Designing a minibinder for bacterial ribosomal protein bS20

The surface this binder covers is a mostly helical face of bS20, a protein of the bacterial small ribosomal subunit. The binder is a 91-residue miniprotein with three helices.

Target sequence: MANYKSAKKRIKVADRNRVQNSLVKSRARTAMKKVVRALGDNSTDLESLTKLAVSELDKAQAKGVLHKNAVARHKSRLMKKVNATAQA

Starting binder: DDDDDEDDLEELVELLIKLAKLLKKRKKIPVPIIQLLLKMIRALIRIIDAKKDDDDYEDRRERLKRILERLEVELNRILKKIKEEKEKKKD

Modelled complex:
């Protein structure tokens, strides 16, 4: 029973991370669309909306770079483990 | 299936192009907005440079990078023009 609950928890964490990354990208997109609207309407909120868009884009950049580098490192680390096991 | 980073990058670049076009139409261009757009452009260029791979998307990423570099040059030119116009008014 403890192992079953632990396995469910691990699967749930992986799905949460995928959904969270998608939400960060969506927030950046939404924030930039708001800047486009504010620029077209000559809104006085333009500067604050643009600062928000920069913040969300910085978050998306960090998530995107981290995700890509983590996958590449996991692949390389996995291949080294496989090679070491085969030689043993 | 909506986790394709390349489609997200292309949409963000398209939004930056639209923002730059709208900014050029304005009689009064806010310098802080131009500076923030330049930060967005540089962030996207860093994302593209970090993703350099031998995959099917490399040509697409290079095209997006060239667009971003062109926008960066245009926005810097606008900033320089605004600075020169402000210095003329002081005279």

All structures and outcomes here are computed predictions, and none has been tested at the bench. Each round mutates the incumbent, meaning the best binder so far, and the mutations carry forward only if the variant replaces it.

The first round makes L19->M in helix 1, where the leucine's contacts are unknown because the starting binder cannot be placed reliably. Is the predicted binder better, worse or equivalent? Far better, and it becomes the incumbent. The methionine settles against target M32, V35, V36 and L39, and its flexible, nonpolar chain probably suits this hydrophobic patch.

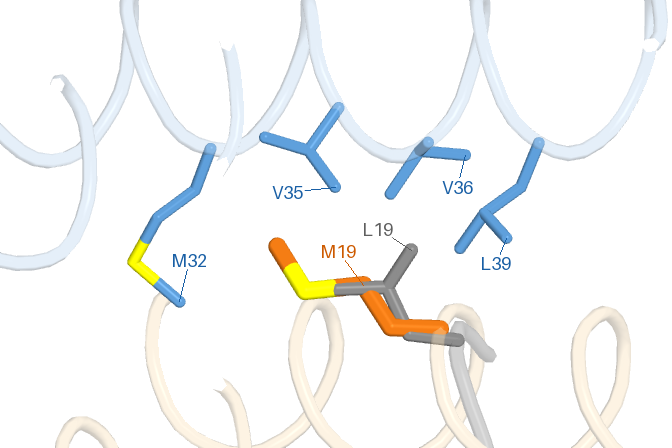
L19->M, with the old side chain overlaid in gray, the new one in orange, and target M32, V35, V36 and L39 in blue. These views use one predicted model apiece and draw its polar contacts as dashes; the text goes by what most predictions agree on, which may be fewer bonds.

In L12->Y + P32->R + A43->I + K86->E, the old leucine touches target R29 and M32, the proline grazes target E47, the alanine meets target L57, and the lysine has no regular partner. Is this variant predicted to bind more strongly than the incumbent? Yes, and all four mutations are kept. The tyrosine hydrogen-bonds to the backbone of target K25 and lies against target A28, R29, M32 and L57. The arginine forms a salt bridge with target E47, though near the like-charged target K51, and the isoleucine spans target L57, D58 and Q61. Fuller coverage may explain the gain, but no single mutation can be credited.

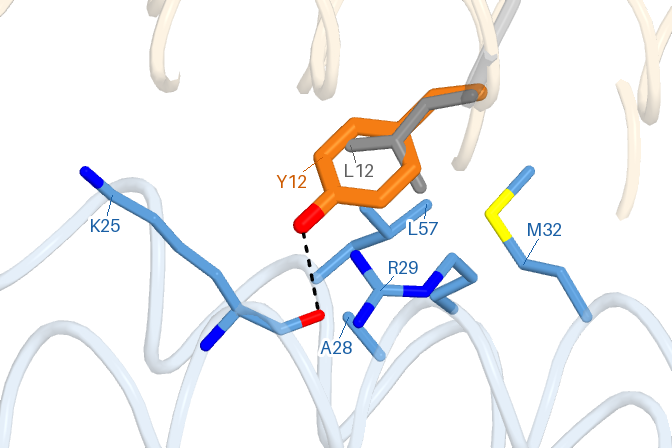
L12->Y with target K25, A28, R29, M32 and L57.

Binder K39, in helix 2, rests on target V54. Does K39->R hurt predicted binding? No, it is essentially unchanged, and the incumbent stays. The binder shifts, but arginine still meets target V54, presumably because both side chains offer a similar nonpolar stem.

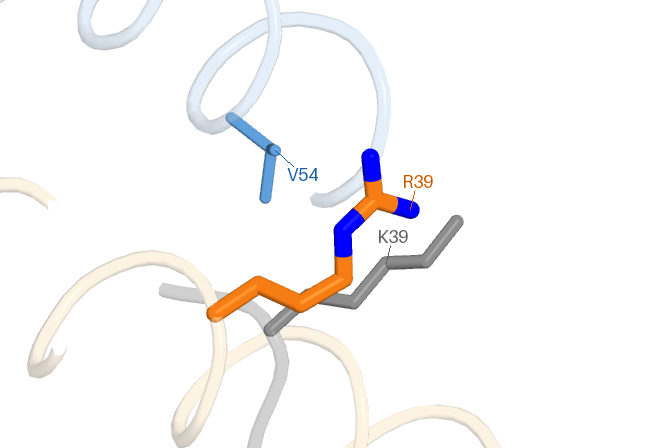
K39->R beside target V54.

Y12->R + L22->M + R26->S + I47->V replaces the tyrosine bonded to target K25, a leucine on target V36 and L39, a loop arginine bonded to target N42, and an isoleucine on target Q61. Would one anticipate weaker binding? Yes, weaker binding is predicted, and the variant is dropped. In a shifted pose, binder R12 keeps only target M32 and L57, binder M22 loses target V36, and binder S26 lets go altogether. The lost hydrogen bonds and thinner packing may both contribute.

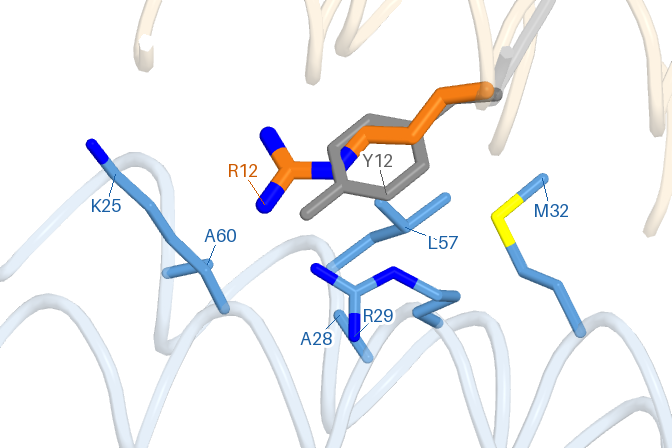
Y12->R with target K25, A28, R29, M32, L57 and A60.

D2->Q + R32->K + I33->D + K51->E alters the arginine paired with target E47, an isoleucine against target L46 and E47, and two residues without lasting contacts. Is it correct to expect this variant to outperform the incumbent? No, it is predicted to underperform badly and is discarded. Binder K32 keeps the salt bridge, but the pose moves, parting binder D5 from target K25 and binder M40 from target T50. Aspartate near the acidic target E47 is a plausible cause, though it is not tested alone.

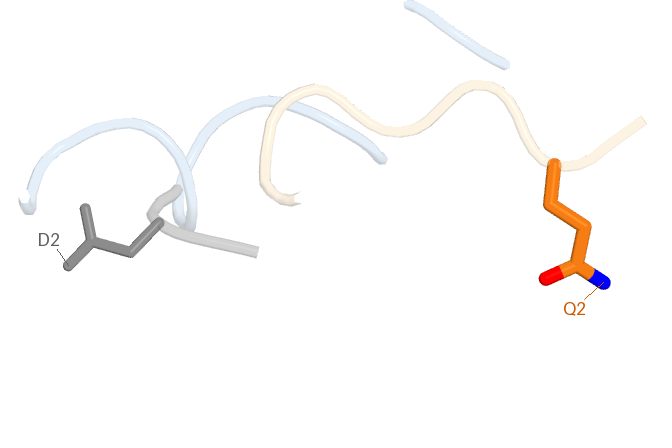
D2->Q, with no target residue near enough to draw.

D54->S changes a loop residue with no stable hold on the target. Is the modelled binder better, worse or equivalent? Equivalent, so the incumbent remains. Serine finds no steady partner either, which probably explains the tie.

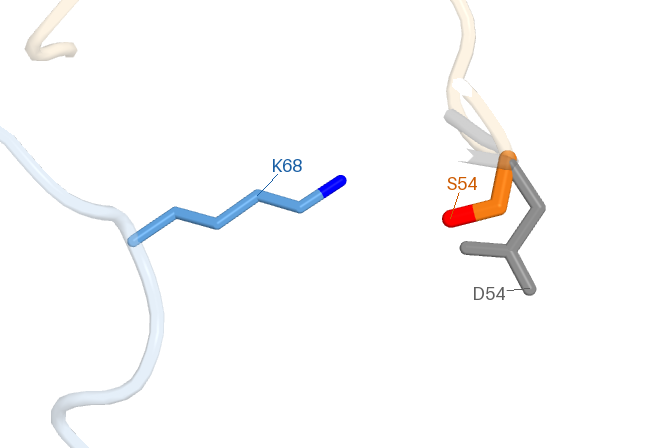
D54->S with target K68.

In M19->Y + R46->T + D54->Y + D55->E, the methionine sits on the target's hydrophobic patch, the arginine brushes target Q61, and both aspartates are unengaged. Is this a stronger binder in prediction? No, a far weaker one, and it is set aside. Binder Y19 hydrogen-bonds to target T50 but gives up target M32 and V36, while binder Y54 reaches target N69 and A72. The pose shifts, and binder L22 and M40 lose target V36 and T50, respectively. A rigid ring may fit position 19 poorly, although the other mutations could share the blame.

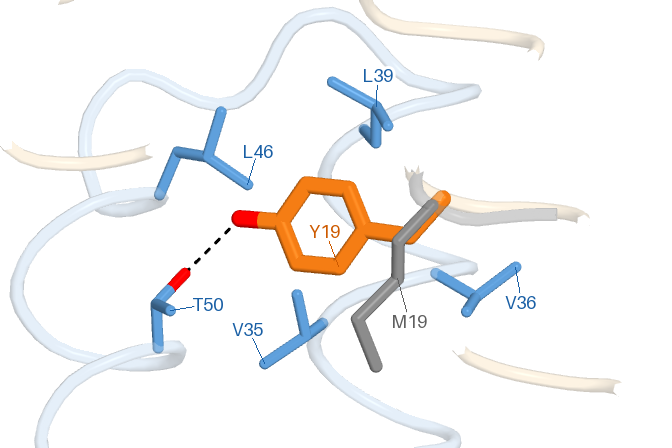
M19->Y with target V35, V36, L39, L46 and T50.

Binder R26 hydrogen-bonds to target N42. Does R26->K hurt binding? No, predicted binding holds level, and the incumbent keeps its arginine. Lysine preserves that bond and adds one to the backbone of target L39, so either long, polar side chain seems to serve.

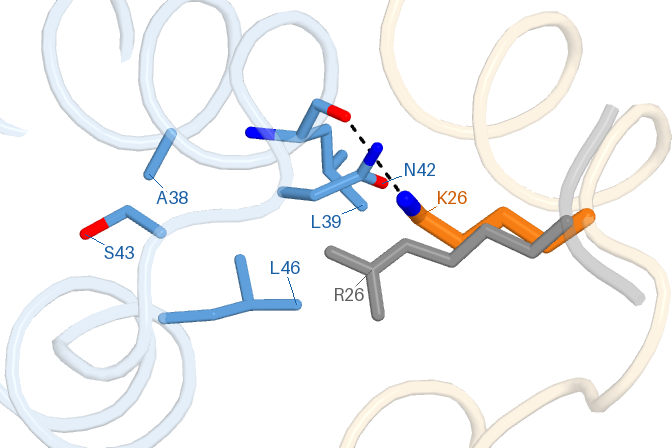
R26->K with target A38, L39, N42, S43 and L46.

E11->D + L16->V + L22->F + I43->V replaces a glutamate bridging target R29 and K33, a leucine on target M32, another on target V36 and L39, and the isoleucine across target L57, D58 and Q61. Would one anticipate a loss of binding? Yes, the prediction is weaker, and nothing is kept. The aspartate no longer reaches target K33, and binder V16 only skims target M32. Binder V43 retains its partners, and the phenylalanine adds target G40. Shorter side chains on helix 1 may have loosened the fit.

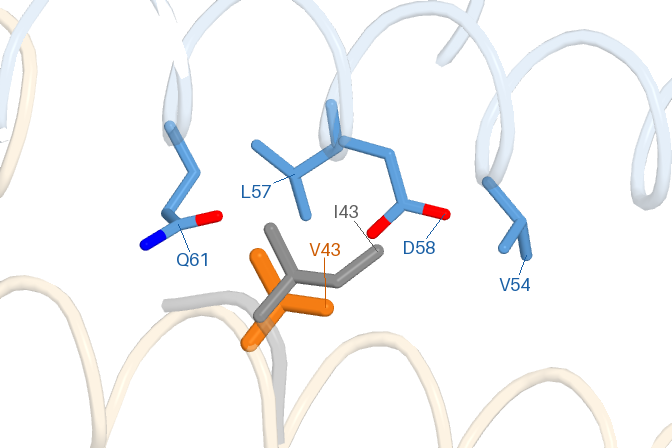
I43->V with target V54, L57, D58 and Q61.

R32->A + L37->M + L44->W + K51->Q exchanges the arginine paired with target E47, leucines lightly touching target T50 and L57, and a free loop lysine. Is it correct to say this variant outperforms the incumbent? No, its computed binding falls far short, so the incumbent stands. The salt bridge disappears, the tryptophan merely grazes target L66, and in the altered pose binder Y12 leaves target A28, M32 and L57. Either the missing charge pair or the added bulk might cause that displacement.

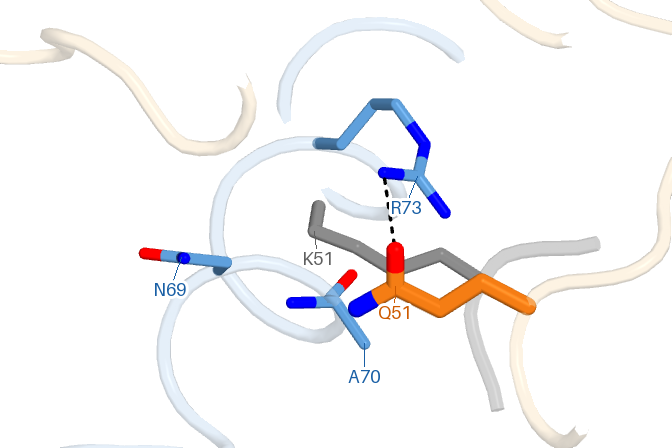
K51->Q with target N69, A70 and R73.

D8->T + D54->S replaces a helix 1 aspartate salt-bridged to target R29 and the unengaged loop aspartate. Better, worse or equivalent? The predicted binder is better, and both mutations enter the incumbent. Threonine nestles against target K25 and L66. Binder D5, Y12 and I47 also gain target L66, while binder L16 slips off target M32. Since D54->S alone made no difference, D8->T is the likely cause, perhaps by helping to bury the target's loop leucine.

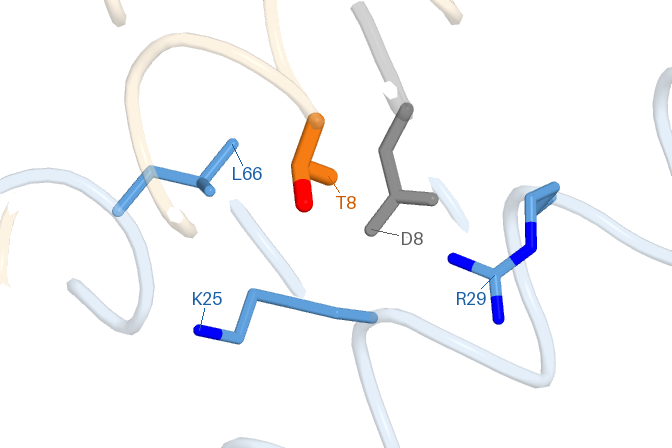
D8->T with target K25, R29 and L66.

In I33->T + D55->Y, the isoleucine lies against target L46 and E47, and the aspartate just reaches target R73. Is the variant expected to bind more strongly? No, about equally, and it is not adopted. Threonine retains target L46 and tyrosine has no lasting contact, suggesting that neither original side chain is essential.

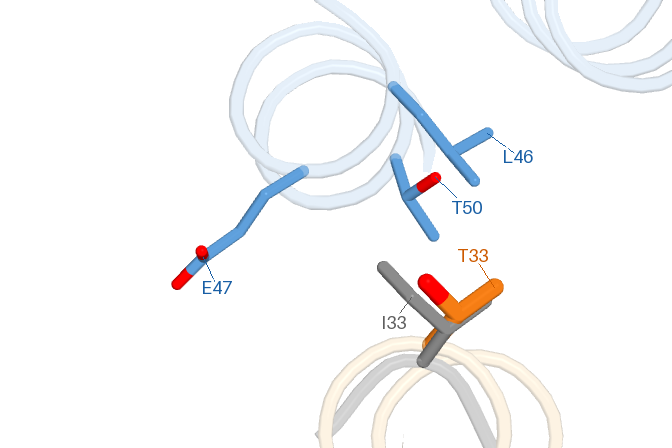
I33->T with target L46, E47 and T50.

K18->E + K39->R replaces lysines resting on target V36 and V54, respectively. Does it hurt modelled binding? No, binding is much the same, and the incumbent holds. Both contacts survive, and the arginine gains a salt bridge with target D58, while binder K51 loses target H67. Exposure to water may leave the new charge pair worth little.

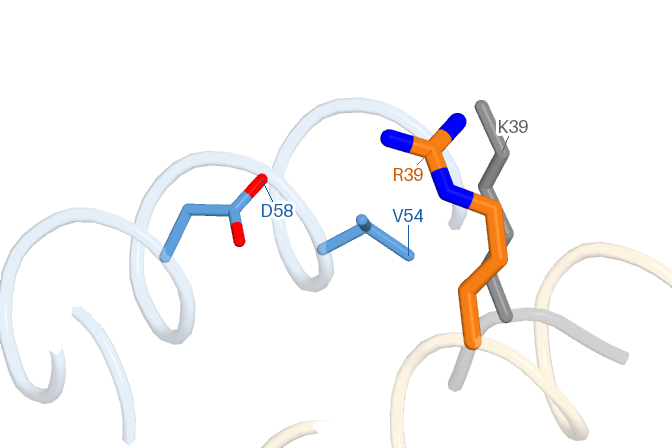
K39->R with target V54 and D58.

Binder R63, in helix 3, has no consistent target partner. Would one anticipate R63->A to bind less well? No, comparable binding is predicted, and the incumbent is unchanged. Alanine makes faint contact with target M79, and binder D5 picks up target K68, apparently too little to matter.

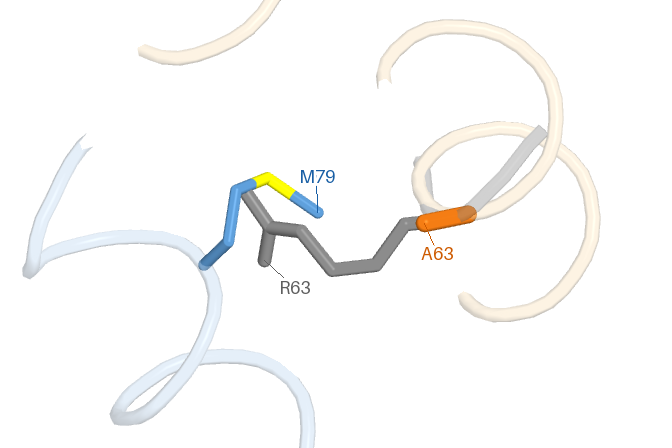
R63->A with target M79.

In D5->N + R46->N + D55->Y, binder D5 forms a salt bridge with target K25 and touches target L66, the arginine brushes target D58 and Q61, and binder D55 grazes target R73. Is it correct to expect this variant to outperform the incumbent? Yes, it is predicted to bind better, and all three mutations carry forward. Binder N5 hydrogen-bonds to target K25 and the backbone of target V65 and H67. Binder L9 and R61 engage target L66 as binder K51 releases that loop. The other new residues hardly meet the target, so the bonds from position 5 are a plausible but unproven explanation.

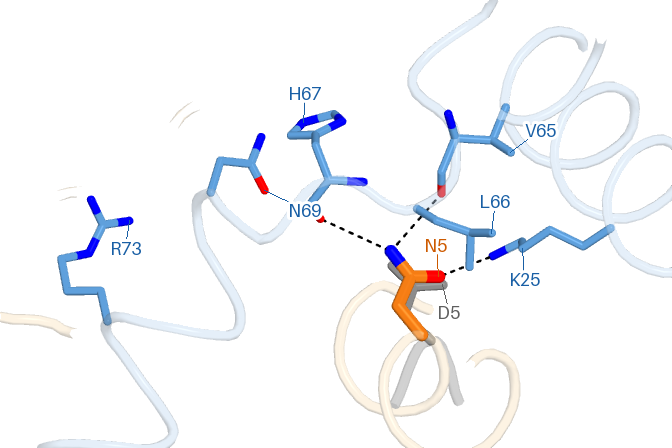
D5->N with target K25, V65, L66, H67, N69 and R73.

R26->Y + I33->N replaces the arginine bonded to target N42 and the isoleucine on target L46 and E47. Is predicted binding better, worse or equivalent? Equivalent, so neither is retained. Tyrosine keeps the bond and adds target L39 and L46, while asparagine stays on target L46 and hydrogen-bonds to target T50. This end of the interface seems to accept several arrangements.

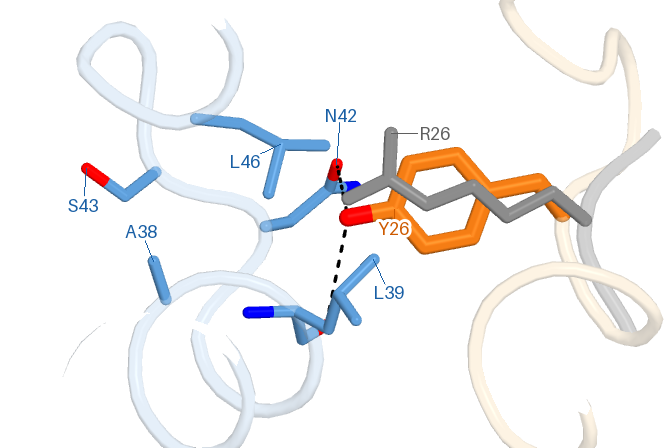
R26->Y with target A38, L39, N42, S43 and L46.

Binder E6, early in helix 1, is in marginal contact with target K68. Is E6->R predicted to give a stronger binder? No, a weaker one, and the glutamate stays. Arginine finds no partner, binder N5 loses its bond to target V65, and binder L9 leaves target L66. A positive charge may be unwelcome near this basic part of the target, though the contacts alone do not settle the cause.

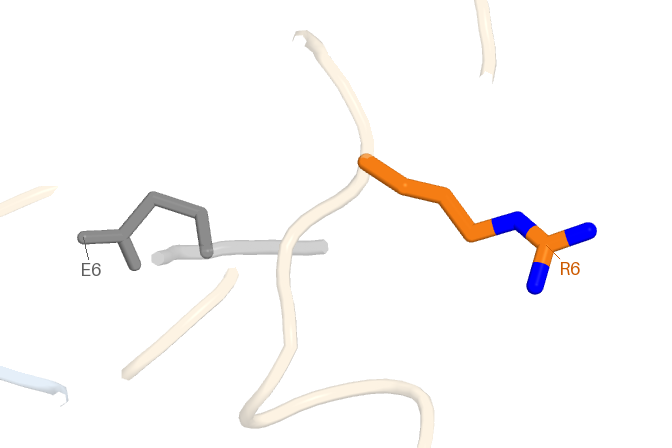
E6->R, with no target residue close enough to show.

L16->K + Y57->L replaces a leucine now back against target M32 and a loop tyrosine without a target partner. Does it hurt binding? Yes, severely in the prediction, and it is rejected. Neither new residue holds the target, and binder N5, E11 and Y12 lose target V65, K33 and L66, respectively. Charge on the nonpolar face of helix 1 may unsettle it, but an effect of the loop mutation cannot be excluded.

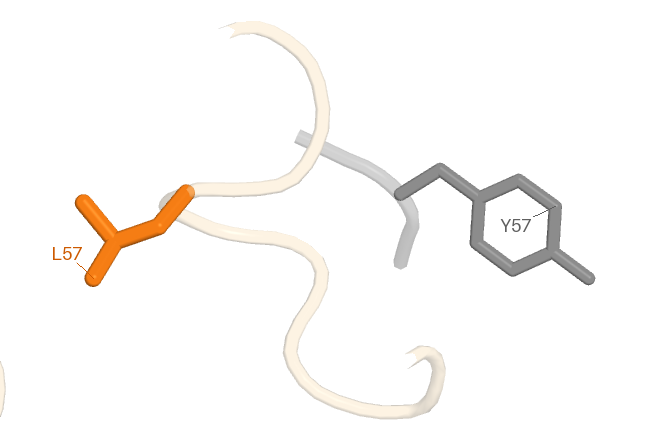
Y57->L, with no target residue within drawing range.

Binder D56, in a loop, skims target K68 and R73. Would one anticipate weaker binding from D56->G? No, comparable binding is expected, and the incumbent stays. Glycine has no stable contact. Binder N5 loses its bond to target V65, and binder L9 and R61 lose their links to target L66, while binder D4 pairs with target K25 and binder K51 bonds to the backbone of target L66. These exchanges may cancel out.

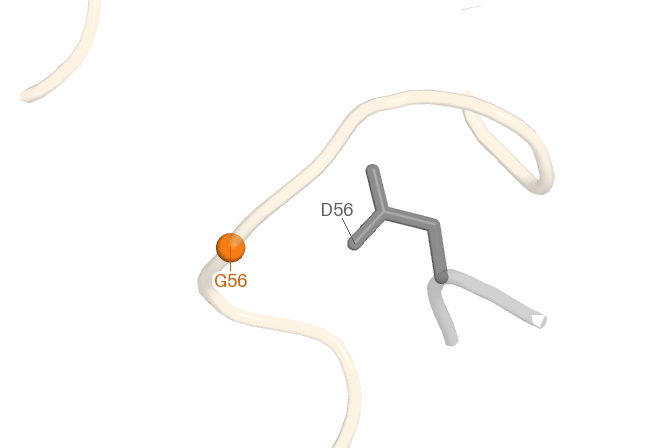
D56->G, with no target residue near enough to appear.

The best design overall is the incumbent from round 15, predicted to bind far better than the start and with a confidently modelled interface. It carries D5->N + D8->T + L12->Y + L19->M + P32->R + A43->I + R46->N + D54->S + D55->Y + K86->E.

Final binder: DDDDNEDTLEEYVELLIKMAKLLKKRKKIPVRIIQLLLKMIRILINIIDAKKDSYDYEDRRERLKRILERLEVELNRILKKIKEEEEKKKD

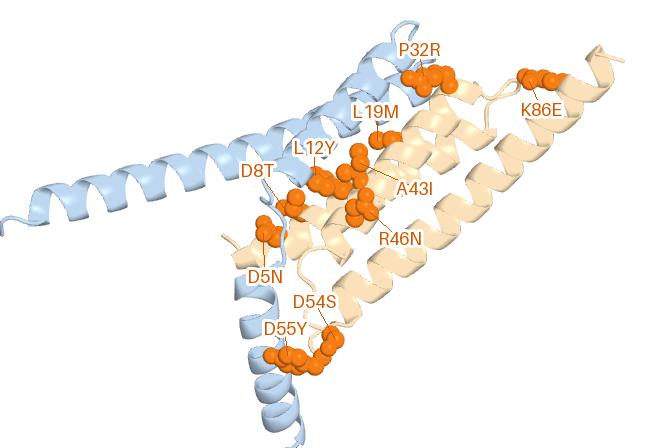
The final complex, with the target in pale blue, the binder in pale orange and the side chains that differ from the start as orange spheres.

What, then, does this target want? The predictions favor a nonpolar stripe along binder helix 1, covering target M32, V35, V36 and L39. Methionine at binder position 19 has the clearest support, flanked by leucines at 15, 16, 22 and 23. Threonine at binder position 8 is favored for covering target L66. On evidence from combined mutations, the binder also does well with asparagine at 5 and tyrosine at 12, both bonding to target backbone, and a glutamate at 11 long enough to reach target R29 and K33.

On helix 2, the favored design lays binder L36, M40, I43 and I47 along the target helix from T50 to Q61, and pairs binder R32 with target E47. Binder position 26 accepts long side chains that hydrogen-bond to target N42, position 33 tolerates small, neutral polar ones, and position 39 takes lysine or arginine.

The predictions argue against arginine at binder position 6. With less certainty, because the mutations came in groups, they also disfavor a binder with positive charge at 12 or 16, aspartate at 33, shortened side chains at 11, 16, 26 or 32, or large aromatic rings at 19 or 44.